# Variants of a nanobody against a glyoxalase-family protein

The target was a glyoxalase/bleomycin resistance/dioxygenase family protein from Pseudomonadota.

Target sequence: MNLNTARVFVRDIAQARRFYAEAVGLAPHAQDLAHGWCVFNAGNCELVVEAVPADAPGDDQALVGRFTGLSFRVPDIHVAHQDLKARGVVFTAPPQRQFWGGTLATFRDPDGNEFQIVQRD

Starting nanobody, numbered sequentially along the chain: DVQLVESGGGLVQPGGSLRLSCAASGFTYGLYVMGWFRQAPGKEREFIGAIDVILRFTYYADSEQGRFTISRDNSKNTLYLQMNSLRPEDTAVYYCAIRKDSSRGYGRPSDYARWGQGTLVTVSS

The two are predicted to dock like this:
Amino acid sequence: MNLNTARVFVRDIAQARRFYAEAVGLAPHAQDLAHGWCVFNAGNCELVVEAVPADAPGDDQALVGRFTGLSFRVPDIHVAHQDLKARGVVFTAPPQRQFWGGTLATFRDPDGNEFQIVQRD
Amino acid sequence: DVQLVESGGGLVQPGGSLRLSCAASGFTYGLYVMGWFRQAPGKEREFIGAIDVILRFTYYADSEQGRFTISRDNSKNTLYLQMNSLRPEDTAVYYCAIRKDSSRGYGRPSDYARWGQGTLVTVSS
Repeated sequence: MNLNTARVFVRDIAQARRFYAEAVGLAPHAQDLAHGWCVFNAGNCELVVEAVPADAPGDDQALVGRFTGLSFRVPDIHVAHQDLKARGVVFTAPPQRQFWGGTLATFRDPDGNEFQIVQRD
Repeated sequence: DVQLVESGGGLVQPGGSLRLSCAASGFTYGLYVMGWFRQAPGKEREFIGAIDVILRFTYYADSEQGRFTISRDNSKNTLYLQMNSLRPEDTAVYYCAIRKDSSRGYGRPSDYARWGQGTLVTVSS
């Protein structure tokens, strides 16, 4: 059993595609922007980005702007943090050492979805 | 708002075929998983199948015996149900619906939030 797909929910698919492709630097795999979705390669997993329409049920509305629990492994978190900031990625704080032996930094997409970058020893 | 309108229902003889359409209008976002249900008089809505255009699969109810085929034309925002070898027990109002992103399954009416008005199919001699 392998993790295949992670889903993240946004308001504006064109804005989100620019963010994940250009600011974060994920490789596009498939898209249909007219229907509100795009898919990125994220190593051995795909990140699926879906727009939630304004008239969606409240349960669907609540999917936008969450702490996703997803992290991207980077070889040097201080370099990655500087590079991502230079491309306009908003971080909640600088990279911080964790008690379990790694270093994390949290960033937000335009709709408030939160991801982390992680460096492991 | 998204609006769904089913069409193509009518009277058909046993053994006949019918193709139902479900046209989506309004905002085209959120149309990733669409499904077909039917409701016979006095019965609950019964799942027929659904199509997921992002994950690229079609899921049919376990009770389906290969007589029905679901397809979708994304350029026209239209979902189709091809029904072959129709029987009198297929008589029902047929509904299309859009699955909620928060749903964990495909086959329950509660997995779907937006429903069409339905189109009546009557299979009779």

Every structure and shift in binding described here was computed, not measured.

Mutant 1. G30R was predicted to bind more weakly than the parent, meaning the best design so far, here the starting nanobody. Gly30, in CDR1, only grazed the target's His35 and Pro53. A long arginine may not have fitted there, but the mutant had no reliable pose to confirm that.

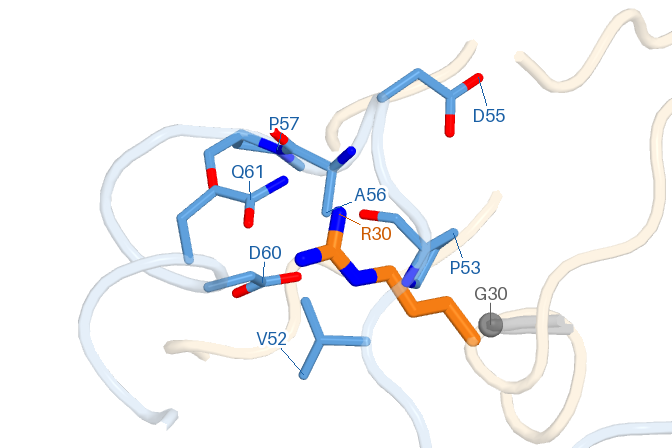
G30R laid onto the parent's pose, with the old residue gray, the new one orange, and target residues including Pro53 and Asp55 blue. Each close-up shows one of several predicted models, with close polar atoms joined by dashes; the description keeps to bonds found in a majority of the models.

Mutant 2. K100R was compared with the same parent, and its predicted binding was worse. Lys100, in CDR3, rested on the target's Pro57 and formed a salt bridge with Asp59. Arginine preserved the charge, so its bulkier tip may have been the problem, though its placement was uncertain.

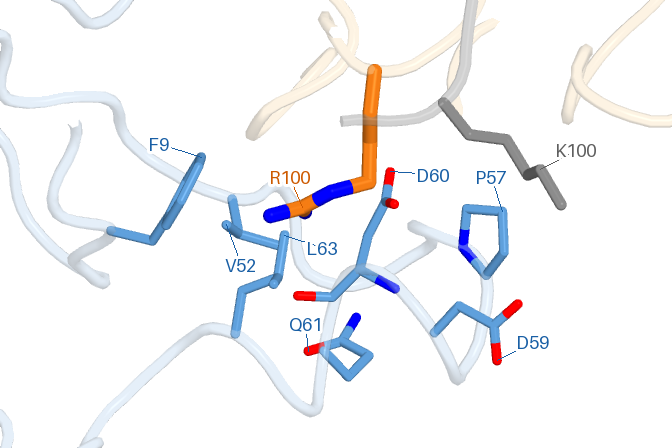
K100R overlaid on the parent's pose, near the target's Pro57, Asp59 and Asp60.

Mutant 3. With V53I and R114Q applied, modelled binding was reduced. Val53, in CDR2, hardly reached the target's Trp37, whereas framework Arg114 held the target's Asp55 through a salt bridge and a hydrogen bond to its backbone. Glutamine could not keep that charge pair, a plausible cost, but no dependable pose emerged and neither change was tested alone.

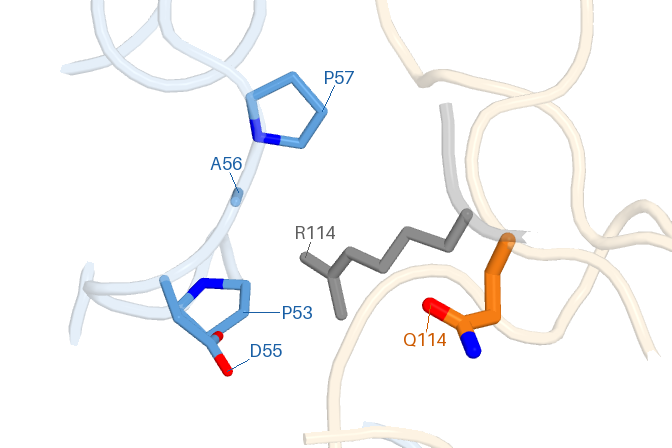
R114Q beside the target's Pro53, Asp55 and Pro57.

Mutant 4. Y32R raised predicted affinity greatly, and this mutant became the parent. Tyr32, in CDR1, had lain against the target's Gly36, Trp37 and Glu50, hydrogen bonding to the backbone of Gly36 and Ala51. Arginine traded those bonds for a salt bridge with Glu50, while the binder's Asp101 gained a backbone hydrogen bond to the target's Arg7. Pairing with the acid apparently outweighed placing another positive charge near Arg7.

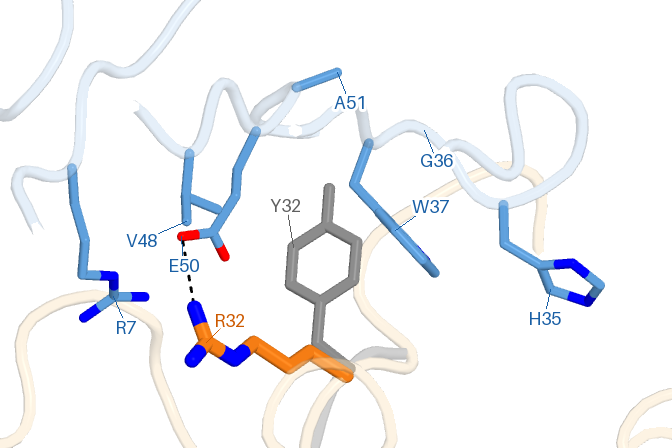
Y32R among the target's Arg7, Trp37 and Glu50.

Mutant 5. Against the new parent, Y29E was predicted to bind far more weakly. Tyr29, in CDR1, nestled among the target's Ile13, His35, Gly36, Ala51 and Pro53. The mutant could not be placed with confidence, but a charged glutamate was probably a poor substitute for a ring on this largely nonpolar patch.

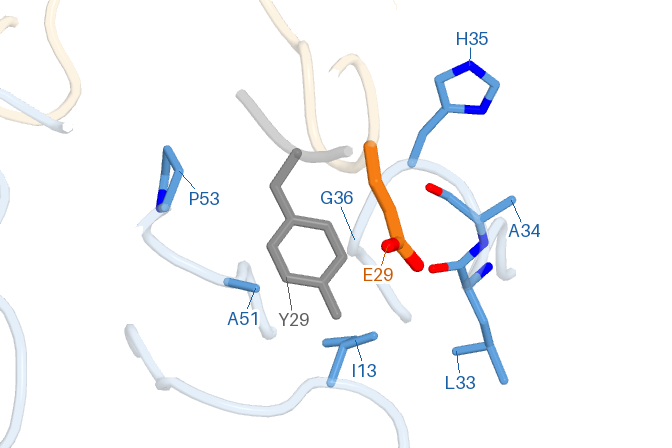
Y29E laid onto the parent's pose, with the target's Ile13, His35 and Pro53.

Mutant 6. Y29W and S102H were assessed together, and computed binding was far worse. Tryptophan enlarged the binder's ring at 29, while histidine replaced a CDR3 serine that touched the target's Asp59 and hydrogen bonded to Asp60. Either could have crowded the interface; no trustworthy pose showed which.

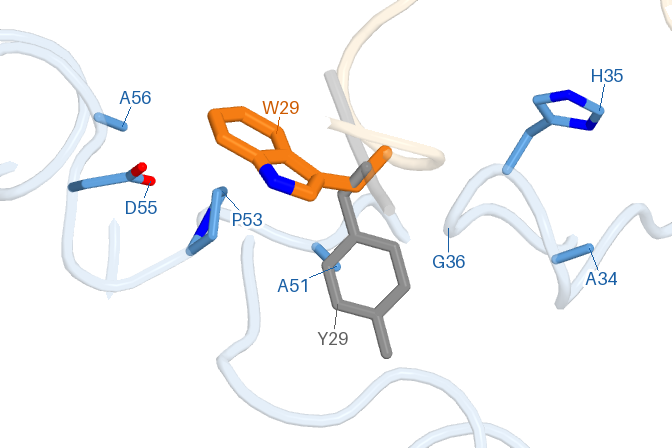
Y29W near the target's His35, Gly36 and Pro53.

Mutant 7. With D101S applied, predicted binding was enhanced, and the change was carried forward. Asp101, in CDR3, had formed a salt bridge with the target's Arg7 but also sat near its acidic Glu50 and Asp60. Serine gave up the links to Arg7, keeping contact with the target's Phe9 and a backbone hydrogen bond to Asp60. Relief from repulsion seemed to be worth more than the lost bridge.

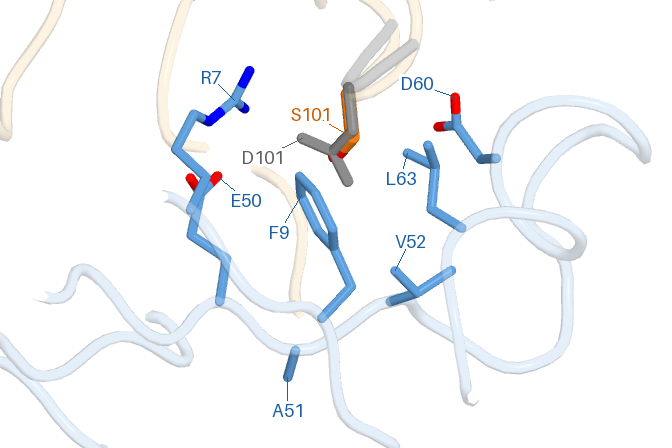
D101S with the target's Arg7, Phe9, Glu50 and Asp60.

Mutant 8. Together, F27E and S101Y raised modelled affinity, giving the next parent. In CDR1, position 27 switched its contact from the target's His35 to Pro53, and the binder's Thr28 gained a hydrogen bond to the backbone of the target's Ala34. Tyr101 spread across the target's Phe9, Glu50, Ala51, Val52 and Asp60, hydrogen bonding to the Ala51 backbone and, through its own backbone, to Arg7 and Asp60. Either change, or both, could have supplied the gain.

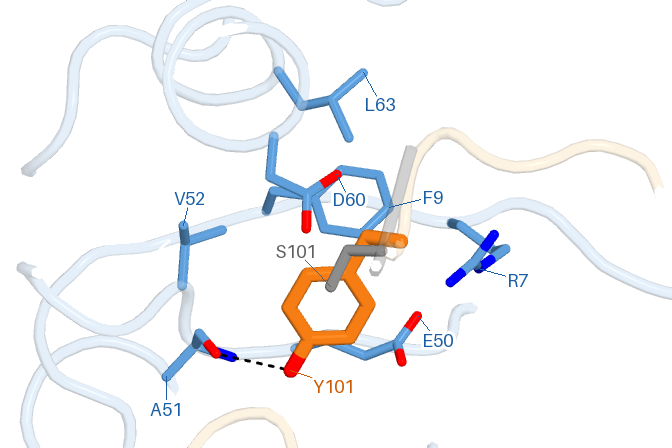
S101Y among the target's Phe9, Glu50, Ala51 and Val52.

Mutant 9. Y101V with S102I was predicted to bind far more weakly than that parent. Val101 lost the tyrosine's contacts with the target's Arg7, Glu50, Ala51 and Val52, and Ile102 lacked the hydroxyl that had bonded to the target's Asp60. Both branched side chains reached the target's Leu63, but this extra nonpolar contact apparently did not compensate.

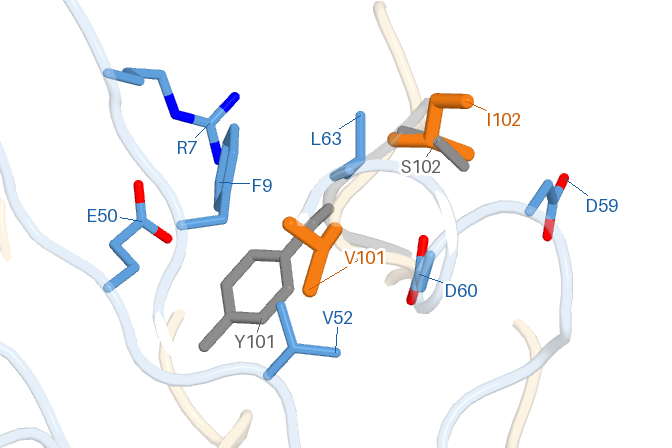
Y101V and S102I beside the target's Phe9, Asp60 and Leu63.

Mutant 10. K100R was tried again on the current parent, and its computed binding was far worse. Lys100 had still been pairing with the target's Asp59 and leaning on Pro57, and arginine again yielded no convincing pose. A loss in both backgrounds suggested that lysine's shape mattered here, beyond its charge.

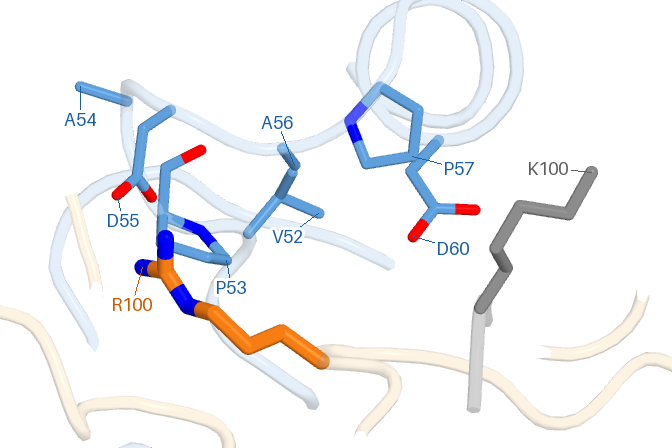
K100R superimposed on the parent's pose, with the target's Asp55, Pro57 and Asp60.

Mutant 11. With K100R and S102A applied, expected binding was sharply reduced. Besides replacing the lysine, this removed the serine hydroxyl that bonded to the target's Asp60, and the resulting pose was uncertain. Since K100R alone had already caused a large drop, the result said little about alanine, except that it offered no rescue.

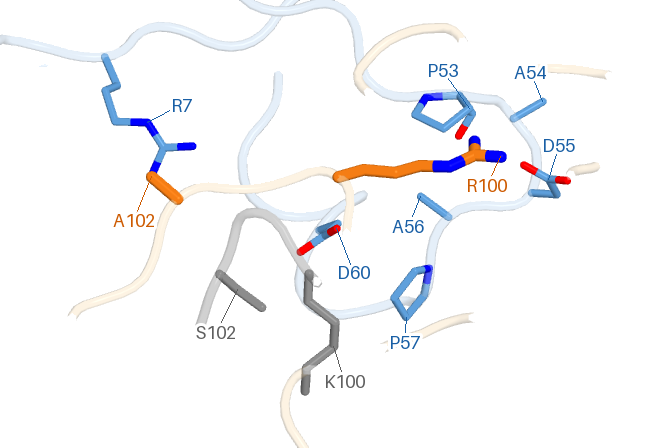
K100R and S102A laid onto the parent's pose, near the target's Pro57 and Asp60.

Mutant 12. Y29F and R114N lowered predicted affinity steeply. Phe29 kept most of the tyrosine's neighbors, exchanging the target's Ile13 for Ala34. Asn114 lost the grip on the target's Asp55 and found no stable partner, and the binder's Ala113 came off the target's Pro57. The contacts pointed more to position 114, although the missing tyrosine hydroxyl could also have mattered.

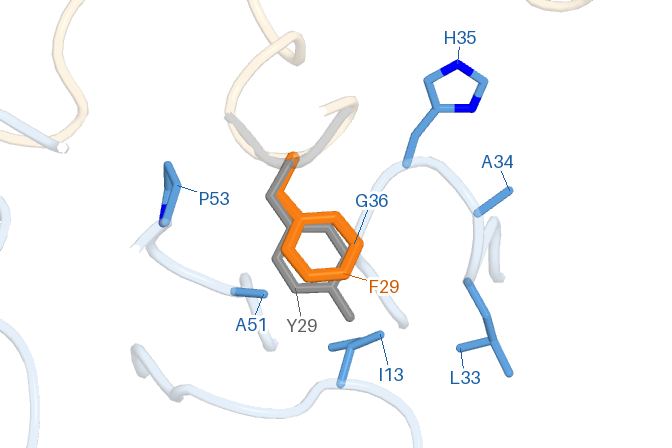
Y29F among the target's Ile13, Ala34, His35 and Pro53.

Mutant 13. Y101K with S102N was modelled as binding more weakly than the parent. Lys101 formed a salt bridge with the target's Glu50 but left Ala51 and Val52, and Asn102 did not reproduce serine's side-chain hydrogen bond to the target's Asp60. CDR1 contacts shifted too. The new bridge may have added little because the binder's Arg32 already paired with Glu50.

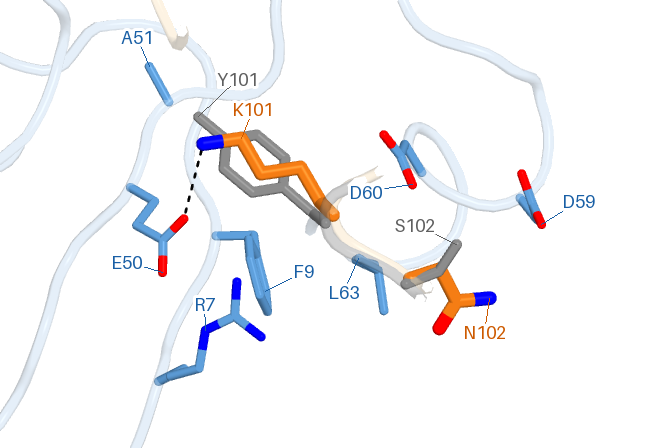
Y101K and S102N with the target's Glu50, Asp59 and Asp60.

Mutant 14. Y101A was weighed against the parent, and its predicted binding was about equivalent, so the tyrosine stayed. Alanine shed all the ring's contacts yet kept the backbone hydrogen bonds to the target's Arg7 and Asp60. Those bonds may therefore have mattered more than the ring. This also hinted that mutants 9 and 13 suffered from the side chains they introduced, or from losing Ser102, more than from losing tyrosine.

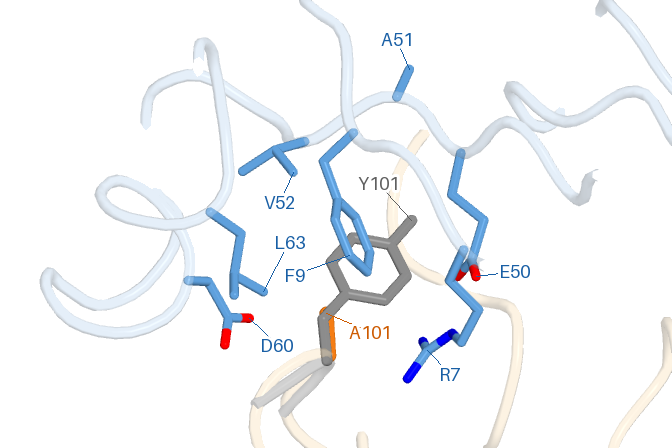
Y101A beside the target's Arg7, Phe9 and Asp60.

Mutant 15. With Y29S applied, computed binding was greatly reduced, and no reliable pose was found. Serine offered a hydroxyl but was presumably too short to cover the target's Ile13, His35 and Pro53 as the tyrosine ring had.

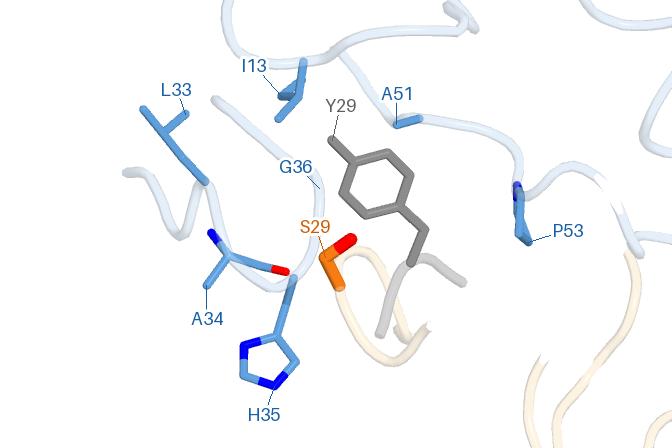
Y29S overlaid on the parent's pose, with the target's Ile13, His35 and Pro53.

The best design overall was mutant 8, which differed from the start by F27E, Y32R and D101Y. It was predicted to bind far better than the starting nanobody, with a confidently modelled interface.

Final sequence: DVQLVESGGGLVQPGGSLRLSCAASGETYGLRVMGWFRQAPGKEREFIGAIDVILRFTYYADSEQGRFTISRDNSKNTLYLQMNSLRPEDTAVYYCAIRKYSSRGYGRPSDYARWGQGTLVTVSS

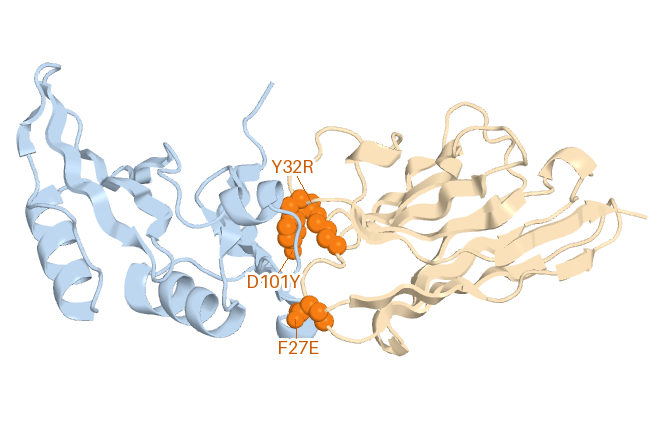
The final complex, with the target pale blue, the binder pale orange and the side chains that differ from the start as orange spheres.

The predictions favored a binder that met this target's acidic residues with positive charges: Arg32 for the target's Glu50, Lys100 for its Asp59 and Arg114 for its Asp55. Arg32 gave the clearest single gain, while Arg114 was only ever changed alongside another residue. They also favored Tyr29 on the target patch around Ile13, His35 and Pro53, and probably a small hydrogen bond donor, Ser102, facing the target's Asp60. At binder position 101, tyrosine and alanine served about equally, both neutral and both keeping the backbone bonds to the target's Arg7 and Asp60. The binder's Glu27 belonged to a favorable pair but was never tested alone.

The predictions disfavored arginine at binder positions 30 and 100, a small or acidic residue at 29, and aspartate at 101, close to the target's own acids. Every paired change that removed Ser102 or Arg114 also fared worse, so the cautious choice was to keep both.